# A helical minibinder against a toxin from Actinomycetota

Target, the toxin or possibly one domain of it: MEILRSAFRHGVADEDIHHALRGALAVDEVGEDPLRYLVLGPDRAGNLLELVVLDRPQGPAVIHAMGMRPKYRSLLPKGW

Starting binder, 69 residues: MKKRSFERIMRLFELALRRLASRGLISASEARRMERAYEAAKRNPHDGESRKEFIALVFRFLEYLKELD

Folding the sequences together gives this model.
């Protein structure tokens, strides 16, 4: 998946973004026109990240990545 | 534009499945999981939970395909 420059503002490494996508635990549909997806998944160390994936005609792109805020914990599957 | 966004996700699923199958990289159990998720999303396009699970699955498989490049 393409990762836009804006996704690196909080210092999350490229490989950690890819790791979180590969292990995506939860997705929520957020934002409208264009639609955005909140994706929750672990980095390589097992720390949870929150990503924002932008829906685009040419394919989805990560526009934001940071450590997951506690308010999104309820979206995670049981055992996380 | 939610209808068009969901149609894009469905096309990405089809592309991912075709690429994995053509390379022999998808197990029978993963193929059945993807098919069940696809059929659930298609059958219930307004069911938010089925849609979210399907989108997560598609994003995971797109990353898997990217690793194979």

The target site had a hydrophobic centre formed by Met1, Val27, Tyr37, Val39, Val53 and Pro60. Around it lay a helix bearing His18, Leu21 and Arg22, a strand from Leu25 to the acidic Asp28 and Glu29, and a loop containing Asp55. The binder's third helix made most of the contacts, while its first helix met the loop. All structures and binding effects described here, however plausible, are predictions rather than measurements.

## The central patch and the neighbouring helix

Step 1 applied p.Lys2Arg + p.Phe59Gln + p.Glu63Leu to the starting design, the first baseline, and predicted binding went down. Binder Phe59 had covered the hydrophobic centre, while Glu63 had hydrogen-bonded to target His18 and the Met1 backbone. The variant could not be placed reliably, but a polar group on a greasy patch and a hydrocarbon facing polar partners were both plausible liabilities. The baseline stood.

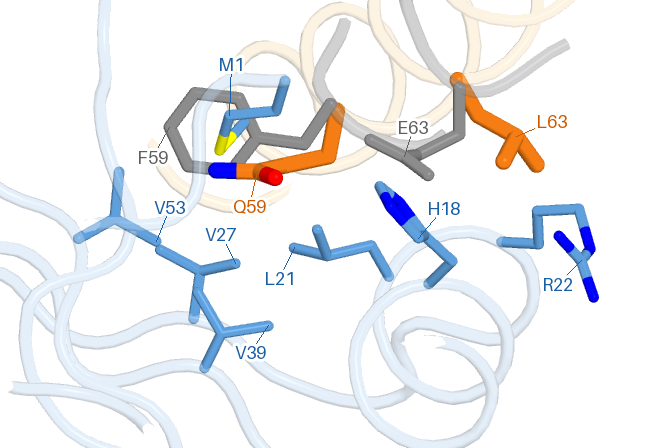
Binder p.Phe59Gln + p.Glu63Leu laid onto the earlier pose, with old side chains gray, new ones orange, and target residues, including Met1, His18 and Val39, blue. Only one of the repeated predictions is pictured each time, with dashes for its possible hydrogen bonds; the text goes by what most predictions agree on, which may be fewer bonds.

Step 2 set p.Arg60Gln + p.Tyr64Arg + p.Glu67Leu against the baseline: the variant was predicted to bind far tighter. Binder Arg60 had rested against target Arg22, a like charge. Gln60 kept that contact without the charge and hydrogen-bonded to the target's Ala24 backbone. Leu67 gave up the glutamate's salt bridge to target Arg22 but still lay against it, and Arg64 only grazed it. Relief of repulsion may have helped, although no swap was tested alone. All three were carried forward.

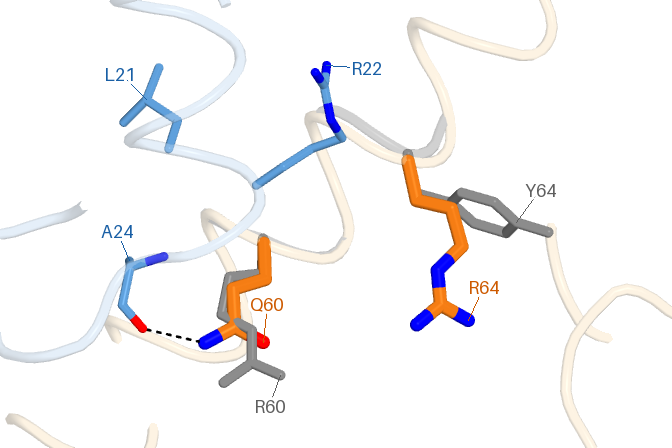
Binder p.Arg60Gln + p.Tyr64Arg beside target Leu21, Arg22 and Ala24.

## Along the Val27 strand

In step 3, p.Ala56Lys + p.Phe61Met was modelled as a strongly affinity-enhancing change. Binder Ala56 had reached only target Val27, whereas Lys56 lay along Ala24, Leu25, Ala26 and Val27. The lysine formed no salt bridge, so its long hydrocarbon stem was probably the useful part. Binder position 61 had no lasting target contact before or after, though an effect through the fold remained possible. Both swaps entered the baseline.

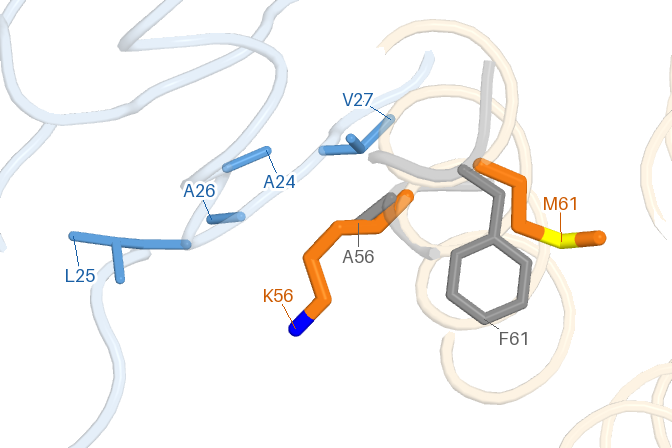
Binder p.Ala56Lys + p.Phe61Met with target Ala24 through Val27.

When step 4 introduced p.Lys2Ser + p.Lys56Gly + p.Glu63Val, computed binding fell sharply. Ser2 lost the lysine's contact with target Leu35, and Gly56 merely brushed target Val27. Val63 still sat against the target helix but could not hydrogen-bond to His18 or Met1. Lost packing, lost polar bonds and glycine's low helix propensity could all have contributed, and the swaps were dropped.

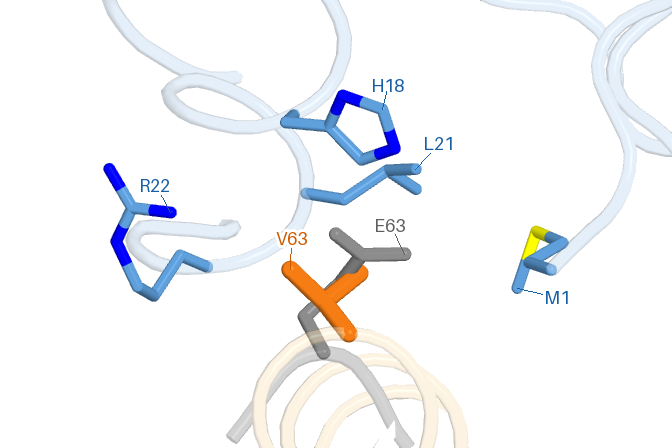
Binder p.Glu63Val among target Met1, His18, Leu21 and Arg22.

Step 5 compared p.Ile55Val + p.Leu65Val with the baseline: the two were expected to bind about equally. Binder Val55, one carbon smaller, retained target Val27 and Tyr37 but no longer reached Glu29, suggesting that this outer contact mattered little. Position 65 stayed off the interface, and binder Lys56 gained a hydrogen bond to the target's Leu25 backbone. The baseline was unchanged.

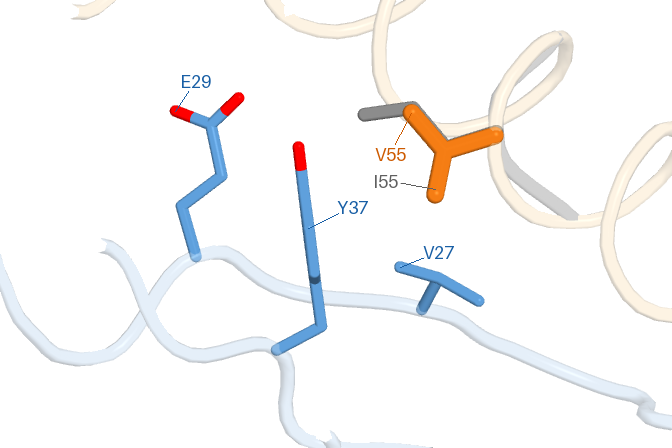
Binder p.Ile55Val near target Val27, Glu29 and Tyr37.

Step 6, p.Leu12Phe + p.Ile55Met + p.Gln60Met, was a strongly affinity-reducing change in the prediction. Despite its size, Phe12 lost the leucine's contact with target Pro60. Met55 kept target Val27 and Tyr37, while Met60 exchanged the hydrogen bond to target Ala24 for packing against Arg22. Binder Ser5 also lost its hydrogen bonds, so the first helix may have been unseated. None of the swaps was kept.

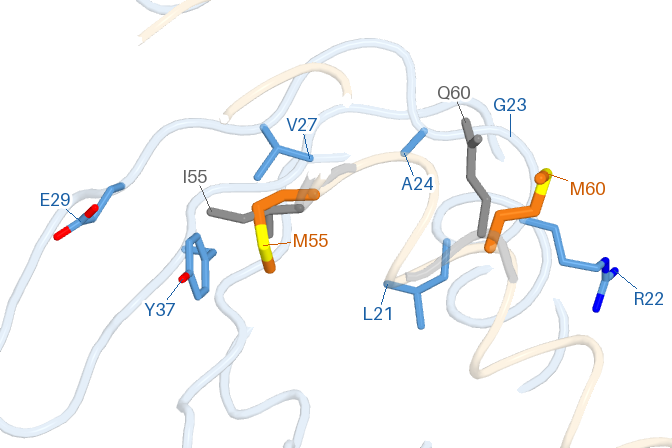
Binder p.Ile55Met + p.Gln60Met with target Arg22, Ala24, Val27 and Tyr37.

With p.Ile9Met + p.Ala37Ile + p.Ile55Val + p.Leu65Val applied in step 7, predicted binding went up. Binder Ile9 had leaned on target Tyr37, whereas Met9 only skimmed Tyr37 and Asp55. Binder Ile37 lay off the interface, and Lys2 gained salt bridges to target Glu29 and Glu32. The valines behaved as in step 5, where they had been neutral, which pointed to Met9, Ile37 or the combination, though the contacts gave no clear explanation. All four were adopted.

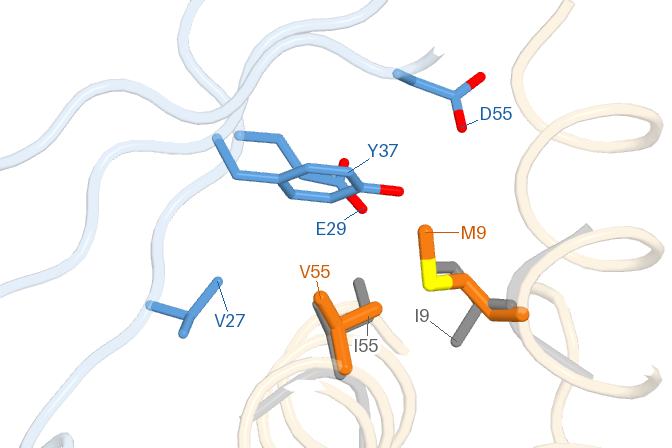
Binder p.Ile55Val + p.Ile9Met beside target Val27, Glu29, Tyr37 and Asp55.

## The central patch and its acidic rim

Step 8 weighed p.Arg8Lys + p.Phe59Arg + p.Glu63Leu against the baseline: the variant was modelled to bind far more weakly. No dependable pose emerged. Lysine preserved the charge with which binder Arg8 had paired with target Asp55, so the likelier costs were a charge on the hydrophobic centre and the loss of Glu63's hydrogen bonds. The variant was set aside.

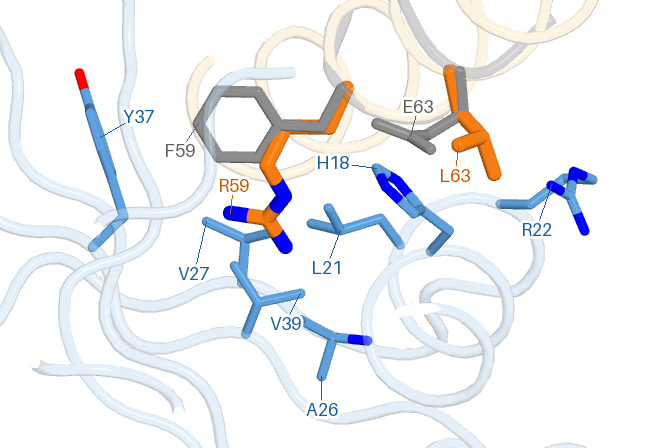
Binder p.Phe59Arg + p.Glu63Leu laid onto the earlier pose near target His18, Leu21, Tyr37 and Val39.

In step 9, p.Arg8Tyr + p.Lys52Glu + p.Phe59Met was computed to reduce affinity greatly. Tyr8 stayed against target Arg56 and Pro57 but forfeited the salt bridge to Asp55. Glu52 put a negative charge beside target Asp28, formerly the lysine's partner, and Met59 covered much of the central patch but missed target Pro60. Removing two positive charges from beside an acidic rim probably compounded the thinner packing. The baseline stood.

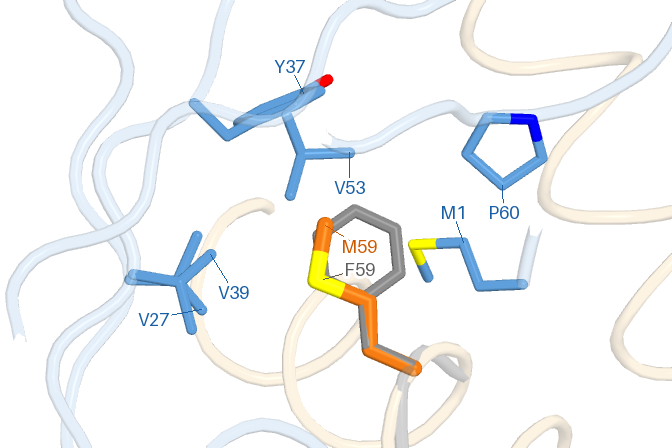
Binder p.Phe59Met with target Met1, Tyr37, Val39, Val53 and Pro60.

## Behind the interface and at its edges

When step 10 made the swaps p.Leu25Ala + p.Ala28Lys + p.Asp69Gln, predicted binding rose. These binder positions, in a loop, the second helix and the C terminus respectively, made no persistent target contact in either form. The contacts did not explain the gain, and binder Lys2 even lost its salt bridge to target Glu32. All three swaps were carried forward.

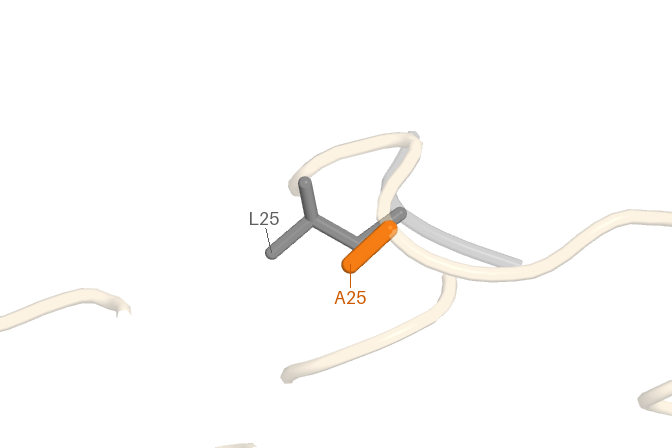
Binder p.Leu25Ala, with no target residue close enough to be drawn.

Step 11 set p.Ser5Gly + p.Lys66Arg + p.Leu67Phe against the baseline: modelled binding was about the same. Gly5 lost the serine's hydrogen bonds to target Tyr37 and Asp55. Arg66 stayed on target His18 and added a salt bridge to Glu15, and Phe67 rested on target Arg22 as leucine had. The changes may have cancelled, or each may have been small. None was retained.

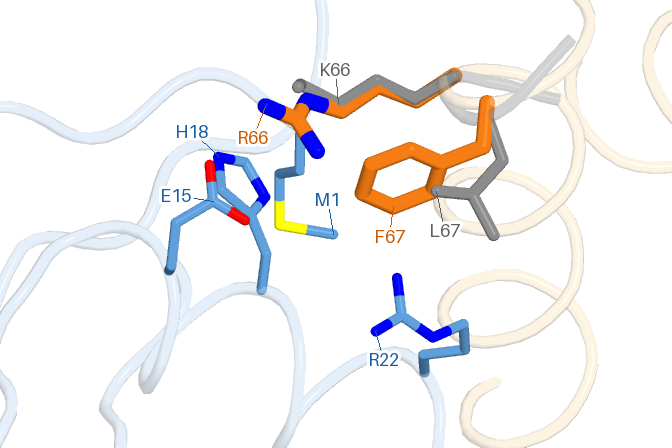
Binder p.Lys66Arg + p.Leu67Phe near target Met1, Glu15, His18 and Arg22.

Step 12, p.Met9His + p.Lys52Arg + p.Leu67Gln, was predicted to be roughly affinity-neutral. His9 settled against target Tyr37, while Arg52 kept target Val27 but lost the salt bridge to Asp28, which therefore seemed dispensable in this setting. Gln67 still lay on target Arg22, another sign of a tolerant position. The baseline remained.

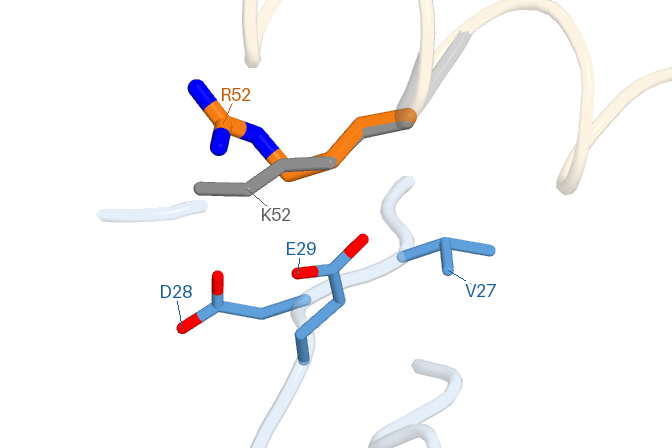
Binder p.Lys52Arg beside target Val27, Asp28 and Glu29.

## From the Asp55 loop across to His18

Once p.Ser5Ala + p.Lys56Glu + p.Phe59Tyr + p.Lys66Phe was applied in step 13, expected binding dropped steeply. The variant had no trustworthy pose. Tyrosine may have forced a hydroxyl into the patch that binder Phe59 had filled, and Glu56 brought an acid toward an already acidic target strand. The loss of Ser5's hydroxyl and the replacement of Lys66 beside target His18 could not be judged separately. All four were discarded.

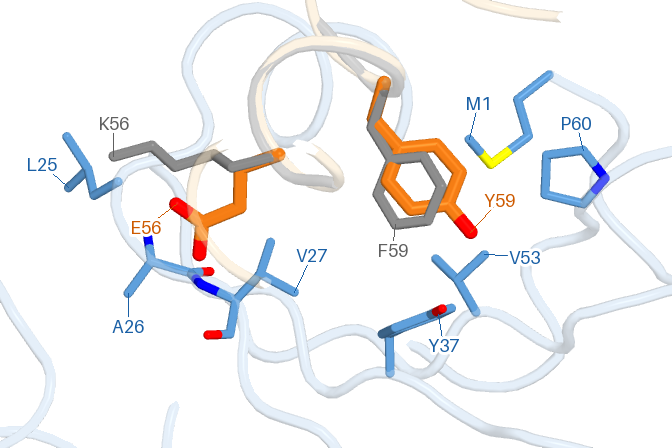
Binder p.Phe59Tyr + p.Lys56Glu laid onto the earlier pose near target Leu25, Val27, Tyr37 and Pro60.

Step 14 compared p.Ser5His + p.Arg8Tyr + p.Glu63His with the baseline: the variant was predicted to bind far more weakly. Binder Ser5 and Arg8 had held target Asp55, and Glu63 had held target His18 and Met1. The new contacts were uncertain, but rings at these positions plausibly disrupted polar pairing on both sides of the centre, even with Phe59 intact. The baseline stood.

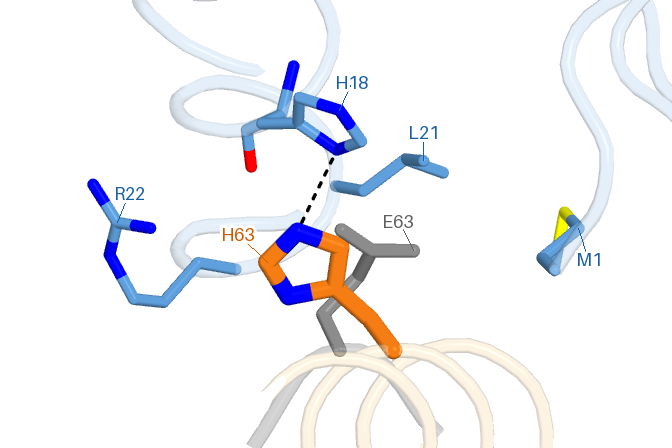
Binder p.Glu63His with target Met1, His18, Leu21 and Arg22.

In step 15, p.Lys2Ser + p.Phe59Val + p.Gln60Tyr + p.Lys66Glu was modelled as an affinity-reducing change. Val59 reached target Met1 and Leu21 but lost Tyr37, Val39, Val53 and Pro60, apparently too short to span the patch. Tyr60 traded the hydrogen bond to target Ala24 for contact with Arg22. Glu66 left target His18 to bond with the Met1 backbone, and binder position 2 had no stable partner either way. The swaps were dropped.

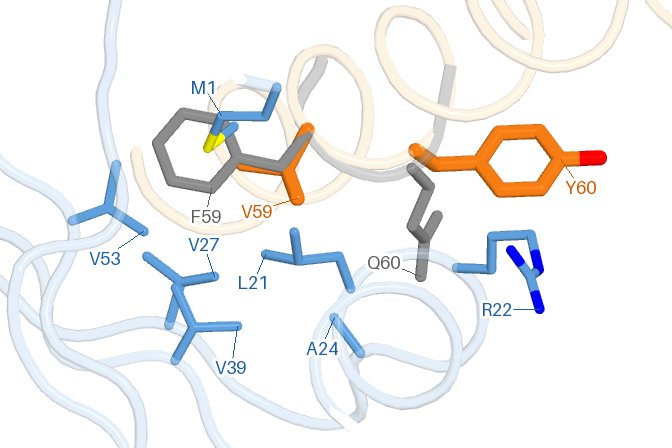
Binder p.Phe59Val + p.Gln60Tyr among target Met1, Leu21, Arg22, Ala24 and Val39.

When step 16 introduced p.Ser5Ala + p.Phe59Glu + p.Glu63Val, computed binding went far down. No reliable placement was found. Burying a carboxylate where binder Phe59 had sat would probably be costly, and neither Ala5 nor Val63 could reproduce its predecessor's side-chain hydrogen bonds. The baseline was kept.

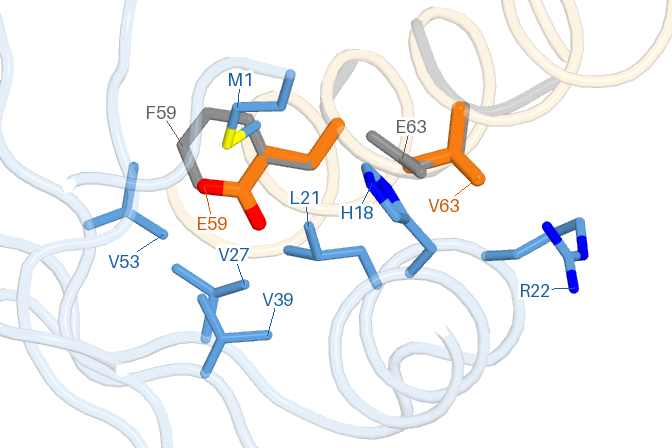
Binder p.Glu63Val + p.Phe59Glu laid onto the earlier pose near target Met1, His18, Val39 and Val53.

Step 17 weighed p.Ser5Ala + p.Leu12Met + p.Arg51Gln against the baseline: the two were predicted to bind about equally. Ala5 lost the hydrogen bonds to target Tyr37 and Asp55, Gln51 lost the salt bridge to target Glu29, and Met12 preserved the contact with target Pro60. Those polar links thus appeared to add little, suggesting that Ala5 was not the main cost in steps 13 and 16. Nothing was carried forward.

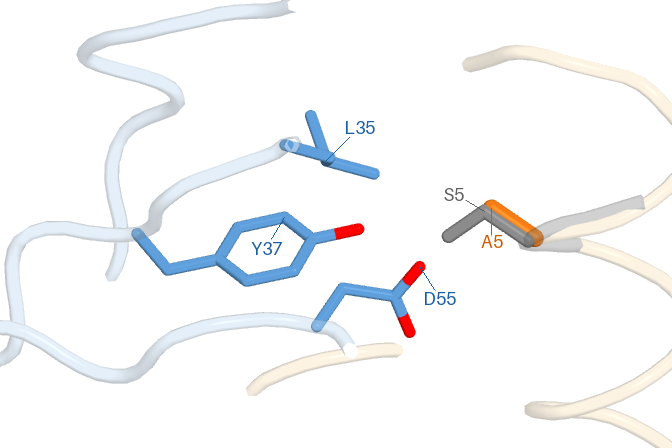
Binder p.Ser5Ala beside target Leu35, Tyr37 and Asp55.

Step 18, p.Lys56Thr + p.Leu62Glu + p.Glu63Ile + p.Leu67Val, was computed to be affinity-reducing. Thr56 kept target Ala24 and Val27 but lost Leu25 and Ala26, and Val67 no longer reached target Arg22. Ile63 lay against the target helix without the glutamate's hydrogen bonds. Glu62, replacing a leucine in only slight contact, took over the bond to the target's Met1 backbone, but this evidently did not offset the losses. The baseline stood.

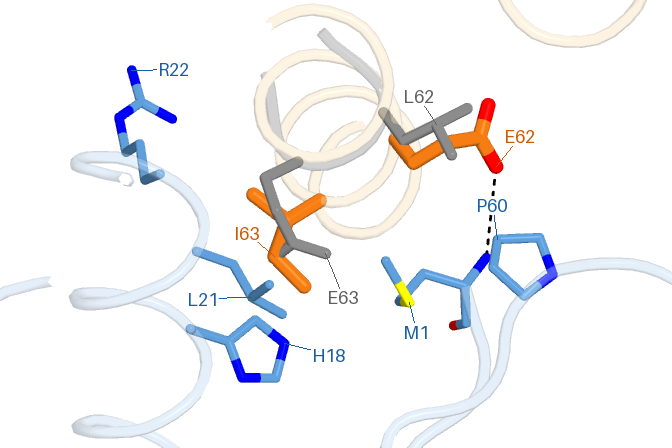
Binder p.Glu63Ile + p.Leu62Glu with target Met1, His18, Leu21, Arg22 and Pro60.

## The interface as a whole

The best design was the baseline reached in step 10: MKKRSFERMMRLFELALRRLASRGAISKSEARRMERIYEAAKRNPHDGESRKEFVKLVFQMLERVKLLQ

It combined the swaps of steps 2, 3, 7 and 10 and was predicted to bind far more tightly than the starting design, with a confidently modelled interface.

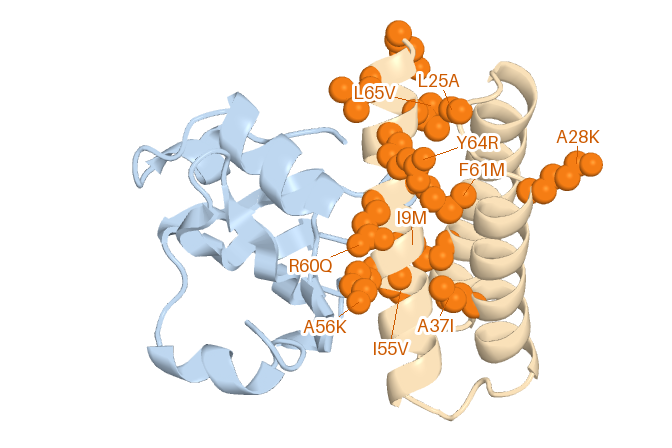
The final complex, with the target pale blue, the binder pale orange and side chains that differ from the start as orange spheres.

Because swaps always came in groups, preferences at single positions remained inferences. The predictions favored a binder anchored by its third helix, with Phe59 spreading a nonpolar ring over the hydrophobic centre and Glu63 hydrogen-bonding to target His18 and the Met1 backbone. They also favored a long lysine at 56 along the target strand, a neutral glutamine at 60 bonding to the target's Ala24 backbone, and valine or isoleucine at 55. Positive residues at binder positions 8 and 52 appeared to suit the acidic rim, and leucine or methionine served at 12. Binder positions 5, 51 and 67 were more forgiving.

The predictions disfavored every variant that replaced Phe59, whether with a smaller, polar or charged residue or even tyrosine, and every variant that put a hydrophobic residue or histidine at 63. They also went against combinations that shortened Lys56 or placed acids at binder positions 52 or 56, facing the strand that carries target Asp28 and Glu29.